The target was a GyrI-like domain-containing protein from Clostridia, or possibly one domain of it. Its binding site combined helices, strands and loops, with aromatic side chains lying beside polar groups.

Target sequence: MKTFIEELPAQPVVYMRRTGPYGEENRALMQAMKAWLHDRGLWCAGGVLYAVARDDPAVTPPKKCRYDVCYVARSELADVAVRRGTLPAGRYLVCEIAHTAAAVGQFWGQVGTAAAAVGEQLDGSRPILERYPIALVEEGRCQFCLPVFARGTGDRG

Starting minibinder, 64 residues in three helices: RRRGEDMPLEEFLEVLGRNSPYFRSRVERRLEELGIESEEERERVREELAERLAVMMVNIKLNQ

In silico complex, binder last:
């Protein structure tokens, strides 16, 4: 698992949202976004998608869980099929993996200690992001963005 | 019949359960918060929470 720190800027996005139990039906949402991007010629090596489980299913009823599939807007995009929004700026530990069941399982097995292993602290108040740079998708890879606290400015330079 | 790299959800959940202290810790913490005393009810709720958390954790696999 390849890891690195990234300071993400605020990113304008277009997105589709499904509200309902997480799982198999969220696949259709990603498929719908991919189809929309292909139809508009936006599925290209510079493109970036995110998927965000907005709610914690341990405390949020399944019918209220929100899943957003976002595409980073590099120009103005308007269409009845998408909503406009902003992914807020933030500091993340990026974990890049092969897009396989085994690598996903290994990631979740290590997530509890991944930030501490590099001197960072998970910020549990923000969602873990799934990130899909289209160039990496074409190579069979994907990323998790683990929210971490900003570095203190006290005695650190 | 399953296709090559397509792992059934149940097999994937078993792998997550064995290899994810984070996943197990969240399930047990939620059970403690709910304060369920009955052993049968605790096991039923444990299974429900495990499934709910696991489907969130498999979203990325589903997006292949």
């Amino acid at each position: 698992m390849k890891t690195f720190i990234e300071e993400l800027p605020a990113q304008p996005v277009v997105y589709m949202r499904r509200t309902g139990p997480y799982g198999e039906e969220n696949r259709a949402l990603m498929q719908a976004m991919k189809a929309w991007l292909h139809d508009r010629g936006l599925w290209c090596a510079g493109g970036v998608l995110y998927a965000v489980a907005r709610d914690d299913p341990a405390v949020t009823p399944p019918k209220k869980c929100r899943y957003d599939v976002c595409y980073v807007a590099r120009s103005e995009l308007a269409d009845v099929a998408v909503r406009r929004g902003t992914l807020p700026a933030g500091r993340y530990l990026v974990c890049e993996i092969a897009h396989t069941a085994a690598a996903v399982g290994q990631f979740w097995g290590q997530v509890g200690t991944a930030a501490a292993a590099v001197g960072e602290q998970l910020d549990g108040s923000r969602p873990i992001l799934e990130r899909y740079p289209i160039a990496l998708v074409e190579e069979g890879r994907c990323q998790f963005c683990l929210p971490v606290f900003a570095r203190g400015t006290g005695d650190r330079g | 019949r399953r296709r090559g790299e397509d792992m059934p959800l149940e097999e994937f959940l078993e792998v997550l359960g064995r290899n994810s202290p984070y996943f197990r810790s969240r399930v047990e913490r939620r059970l403690e918060e709910l304060g369920i005393e009955s052993e049968e009810e605790r096991e039923r709720v444990r299974e429900e929470l495990a499934e709910r958390l696991a489907v969130m954790m498999v979203n990325i696999k589903l997006n292949q």

The binder's third helix ran from the target loop at D56 to P62, past target Y22 and Y67, to target H99 and Y132. Its first two helices met the target helix bearing A101, V104 and W108. All structures, and all judgments of whether a change helped, hurt or preserved binding, came from computation rather than measurement. Each variant was made from the best design so far, called the parent sequence.

The first change, Q64M, replaced the binder's terminal glutamine, which lay against target H99 and hydrogen-bonded to its backbone. Compared with the parent sequence, the variant showed a loss of predicted affinity. It could not be placed reliably on the target, but methionine lacks glutamine's amide, so losing that hydrogen bond was a plausible cause.

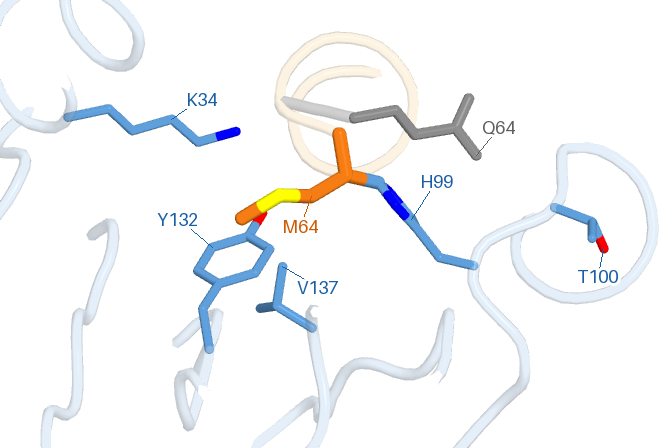
Q64M is shown with the old side chain in gray, the new one in orange, and target residues including H99, T100 and Y132 in blue. Each close-up shows one of several predicted models, with close polar atoms joined by dashes; only those that persist from model to model count as bonds in the text.

S20M altered a binder loop serine that hydrogen-bonded to the backbone of target W108. With this change, recognition of the target was predicted to deteriorate. No dependable bound structure emerged, though a long side chain without a hydroxyl was probably ill suited to so close an approach to the backbone.

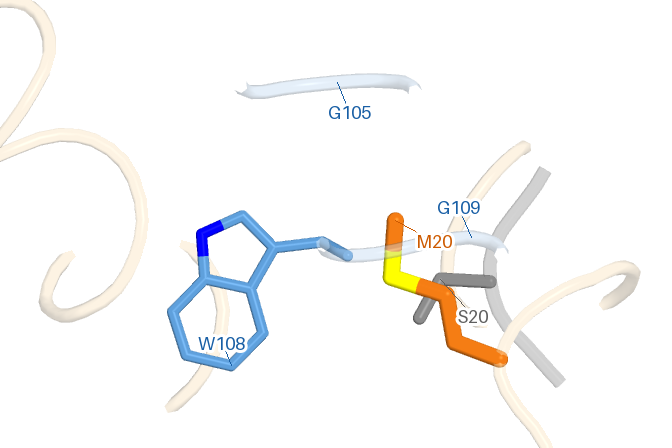
S20M is shown beside target G105, W108 and G109.

In the binder's third helix, R52F replaced an arginine that rested on target P57 and P62 and hydrogen-bonded to the P57 backbone. With phenylalanine included, the binder was expected to fall far short of the parent sequence. Its placement was uncertain. Rings can stack on proline, but this one could not supply arginine's hydrogen bond, which may have mattered more.

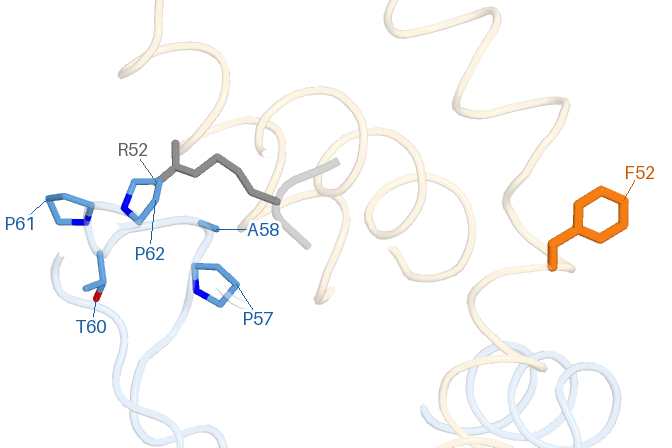
R52F is laid onto the parent's pose, near target P57, A58 and P62.

R30F was examined in the binder's second helix, where arginine hydrogen-bonded to the backbone of target A58 and touched V59. Predicted binding was greatly diminished. The model settled on no clear arrangement, leaving the loss of a hydrogen-bond donor to this loop as a tentative explanation.

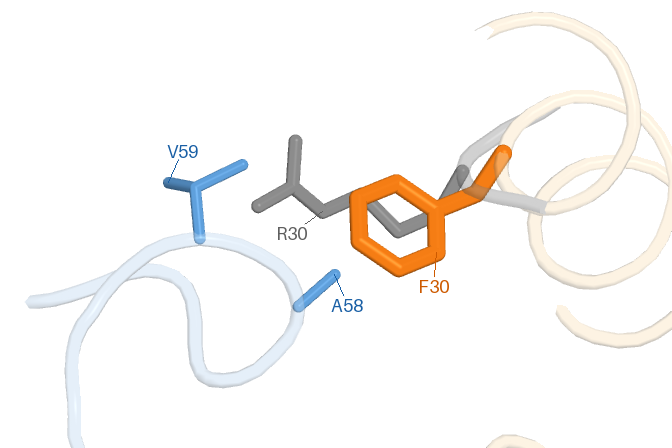
R30F is laid onto the parent's pose, beside target A58 and V59.

R52Y put tyrosine in place of the binder arginine spanning target P57 and P62. This variant performed far worse than the parent sequence in the predictions, and its contacts could not be trusted. Adding a hydroxyl to the ring brought no rescue, suggesting that arginine's reach, flexibility or charge counted here.

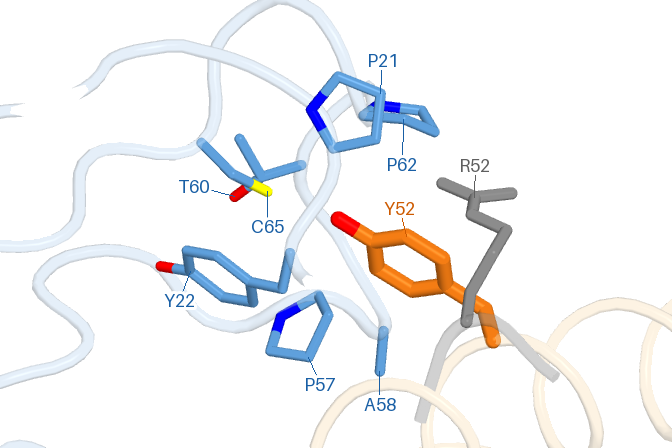
R52Y is shown among target residues including Y22, P57 and P62.

M56W enlarged a third-helix methionine that nestled against target Y22, A53 and P57. Relative to the parent sequence, predicted affinity was essentially unchanged. Tryptophan kept those partners and also reached target W108, but the cost of fitting a rigid ring may have offset the added contact. The starting design remained the parent sequence.

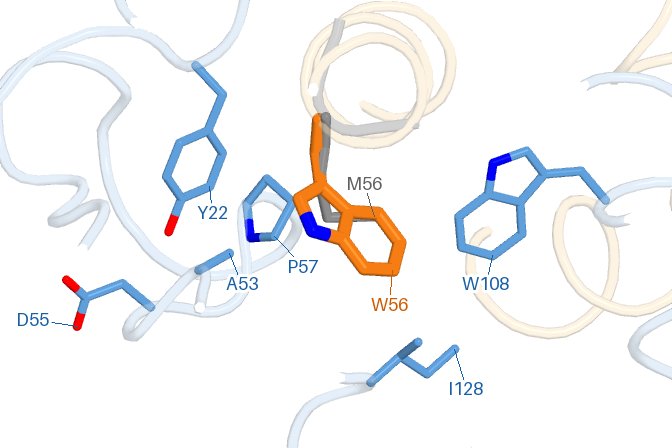
M56W is shown with target Y22, A53, P57 and W108.

One helical turn along, N59L replaced a binder asparagine that touched target Y67. Once it was made, modelled recognition improved. Leucine retained Y67 and added target Y22 and N26, while binder L16 gained contact with target G105. A nonpolar side chain of similar size probably suited the two tyrosine rings better than an amide, which is costly to withdraw from water. N59L was carried forward.

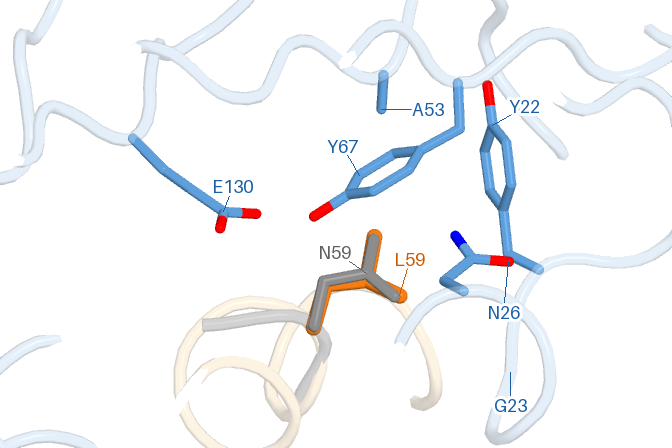
N59L is shown with target Y22, G23, N26 and Y67.

E5V/R30Y changed both a binder loop glutamate that grazed target A101 and the arginine contacting target A58 and V59. With this pair included, the binder was predicted to underperform the parent sequence. The valine made no lasting contact. The tyrosine lay against target D56 and A58 and hydrogen-bonded to D56, giving up the bond to the A58 backbone. That trade may have been unfavorable, although neither change was tested alone.

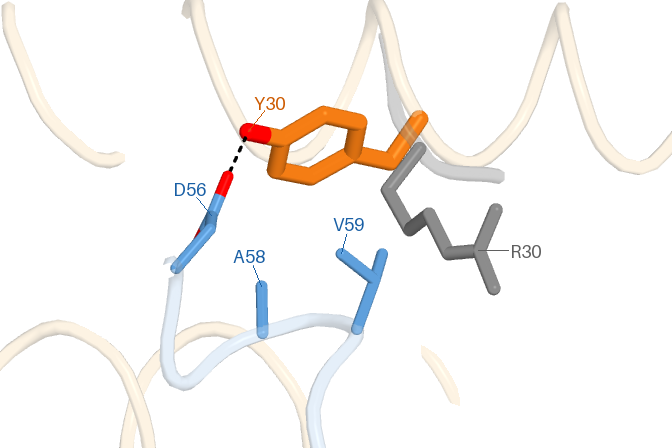
R30Y is shown beside target D56, A58 and V59.

R30M offered a flexible, uncharged substitute for the same arginine and its bond to target A58. Computed binding was diminished, and no reliable complex was obtained. Every variant lacking binder R30 had lost ground, consistent with a preference for a long, positively charged donor beside this loop and its acidic residues.

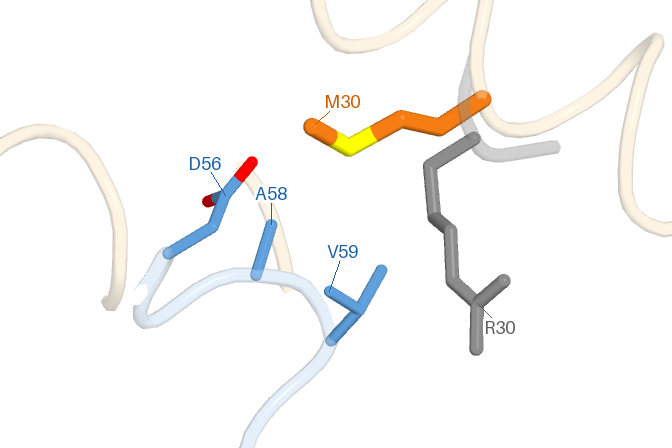
R30M is shown beside target D56, A58 and V59.

Near the end of the binder's third helix, K61I replaced a lysine that leaned on target A101. Against the target, this variant was predicted to perform far better than the parent sequence. Isoleucine touched both A101 and V104, a nonpolar target patch that likely favored a compact hydrocarbon over a charged side chain. Elsewhere, binder R30 gained packing against target A58 and binder L59 against target G23, while binder L16 and F23 lost contact with target G105 and W108, respectively. K61I joined N59L in the parent sequence.

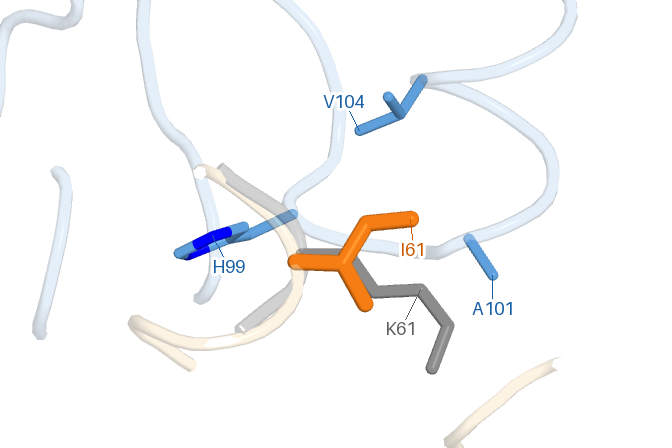
K61I is shown with target H99, A101 and V104.

S20T/M56Y altered the binder serine bonded to the target W108 backbone and the methionine against target Y22, A53 and P57. In comparison to the parent sequence, the variant lost predicted affinity. Tyrosine kept methionine's partners, but threonine touched W108 without the hydrogen bond, and binder L59 slipped away from target G23. The missing bond would fit the S20M result, though the pairing left the cause unresolved.

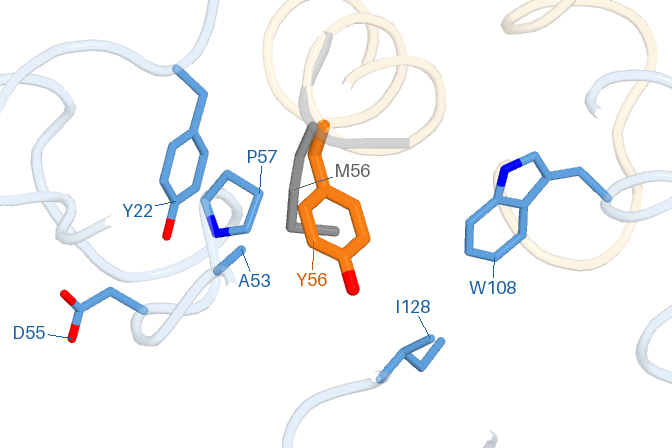
M56Y is shown with target Y22, A53, P57 and W108.

Y22L changed the binder's own Y22, a second-helix residue lying against target W108 and V111. With leucine there, recognition was expected to deteriorate sharply. The new side chain lost both partners and only brushed target L122. It probably could not replace the broad face of an aromatic ring.

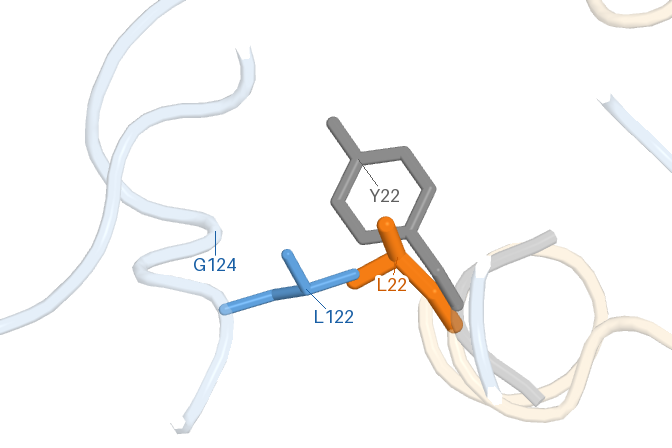
Y22L is shown near target L122 and G124, with the old binder laid onto the new pose.

V55A trimmed a third-helix valine that sat against the target's Y22. Carrying alanine, the binder was predicted to outbind the parent sequence. Alanine only skimmed that tyrosine, binder F12 lost contact with target A101, and binder L62 lost a backbone hydrogen bond to target R27. These contacts did not explain the gain; relief of crowding or alanine's greater preference for helices might have contributed. V55A was kept.

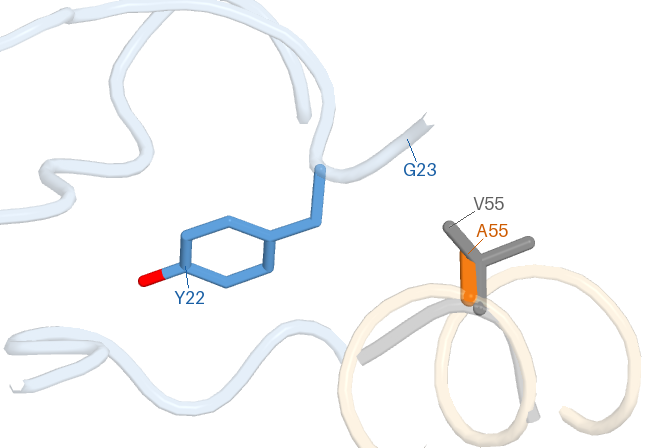
V55A is shown beside target Y22 and G23.

Y22I put isoleucine in place of the binder tyrosine that covered target W108 and V111. Modelled binding was greatly diminished. Isoleucine reached target V111 and G112 but missed W108. Both aliphatic replacements had thus abandoned the tryptophan, suggesting that contact between the aromatic side chains was important.

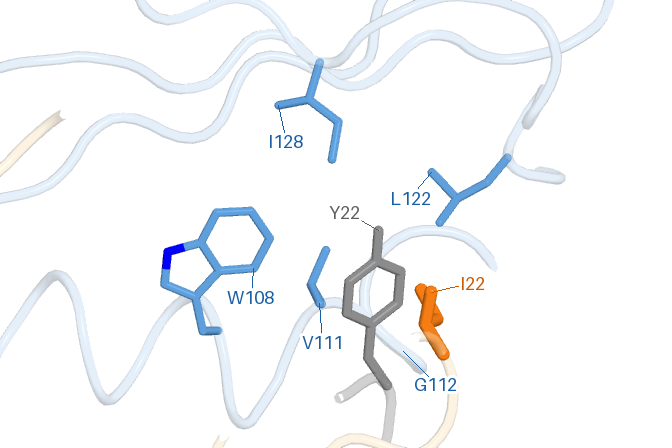
Y22I is shown with target W108, V111 and G112.

M57W replaced a third-helix methionine that pressed against target W108 and hydrogen-bonded to it through the binder backbone. The variant performed far worse than the parent sequence in the calculations. Both interactions persisted, so the contacts gave no explanation. The bulky ring may have strained the interface or the binder's own fold.

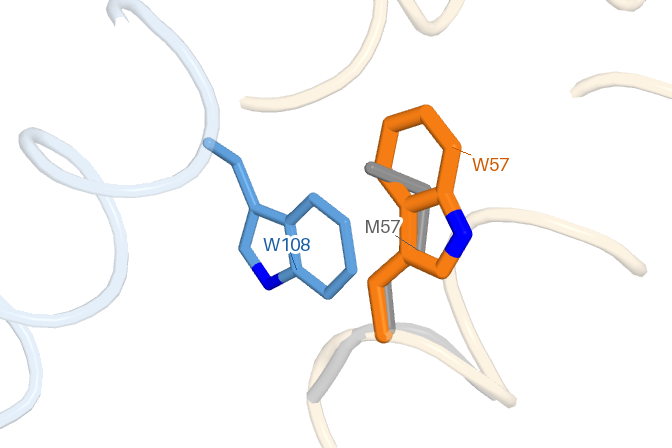
M57W is shown beside target W108.

L16Q/M56H made two binder positions more polar: the first-helix leucine on target W108 and the methionine on target Y22, A53 and P57. The variant showed lower predicted affinity than the parent sequence. Glutamine touched target G105 instead of W108, and histidine kept Y22 and P57 but lost A53. Either loss of nonpolar packing, or both, could have been responsible.

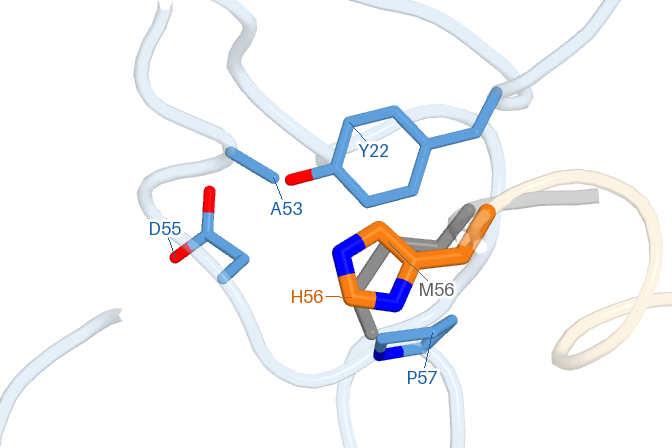
M56H is shown with target Y22, A53, D55 and P57.

G17K/V58Y changed residues in the binder's first and third helices, neither in steady contact with the target. When both changes were made, predicted recognition improved. The new side chains also made no lasting target contact, while binder F12 lost its contact with target G105 and binder N63 its backbone hydrogen bond to target K34. The interface therefore did not account for the gain. Replacing a helical glycine or a branched valine might have steadied the fold, but neither change could be credited alone. Both were kept.

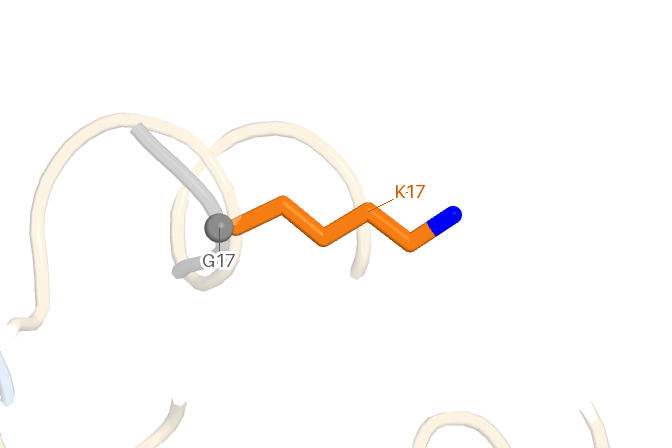
G17K is shown with no target residue close enough to be drawn.

The best design overall carried G17K/V55A/V58Y/N59L/K61I. Its predicted binding was far better than that of the starting design, and its interface was modelled with confidence.

Final sequence: RRRGEDMPLEEFLEVLKRNSPYFRSRVERRLEELGIESEEERERVREELAERLAAMMYLIILNQ

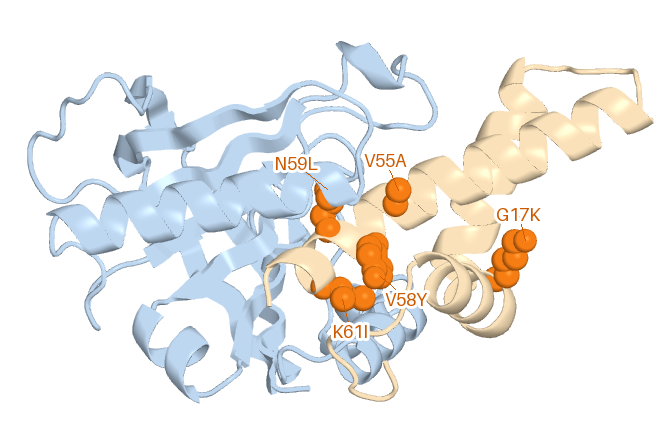
The final complex is shown with the target in pale blue, the binder in pale orange, and side chains that differ from the start as orange spheres.

For this target, the predictions favored compact nonpolar side chains along the binder's third helix: isoleucine at 61 against target A101 and V104, leucine at 59 against target Y22 and Y67, and a small alanine at 55. Around target W108, they favored an aromatic residue at binder position 22, a hydrogen-bonding serine at 20, methionine at 57 and, less certainly, leucine at 16. Binder M56 tolerated tryptophan without benefit. Binder I60 and N63 contacted the target strands around E130 and Y132 but were never varied.

At the target's loops, the predictions favored polar side chains: binder R30 and R52 along the stretch from target P57 to P62, and binder Q64 at target H99. Binder R26, also never varied, formed a salt bridge with target D56. The changes to avoid, by these predictions, were aromatic or nonpolar replacements at binder positions 20, 30, 52 and 64, leucine or isoleucine at 22, and tryptophan at 57.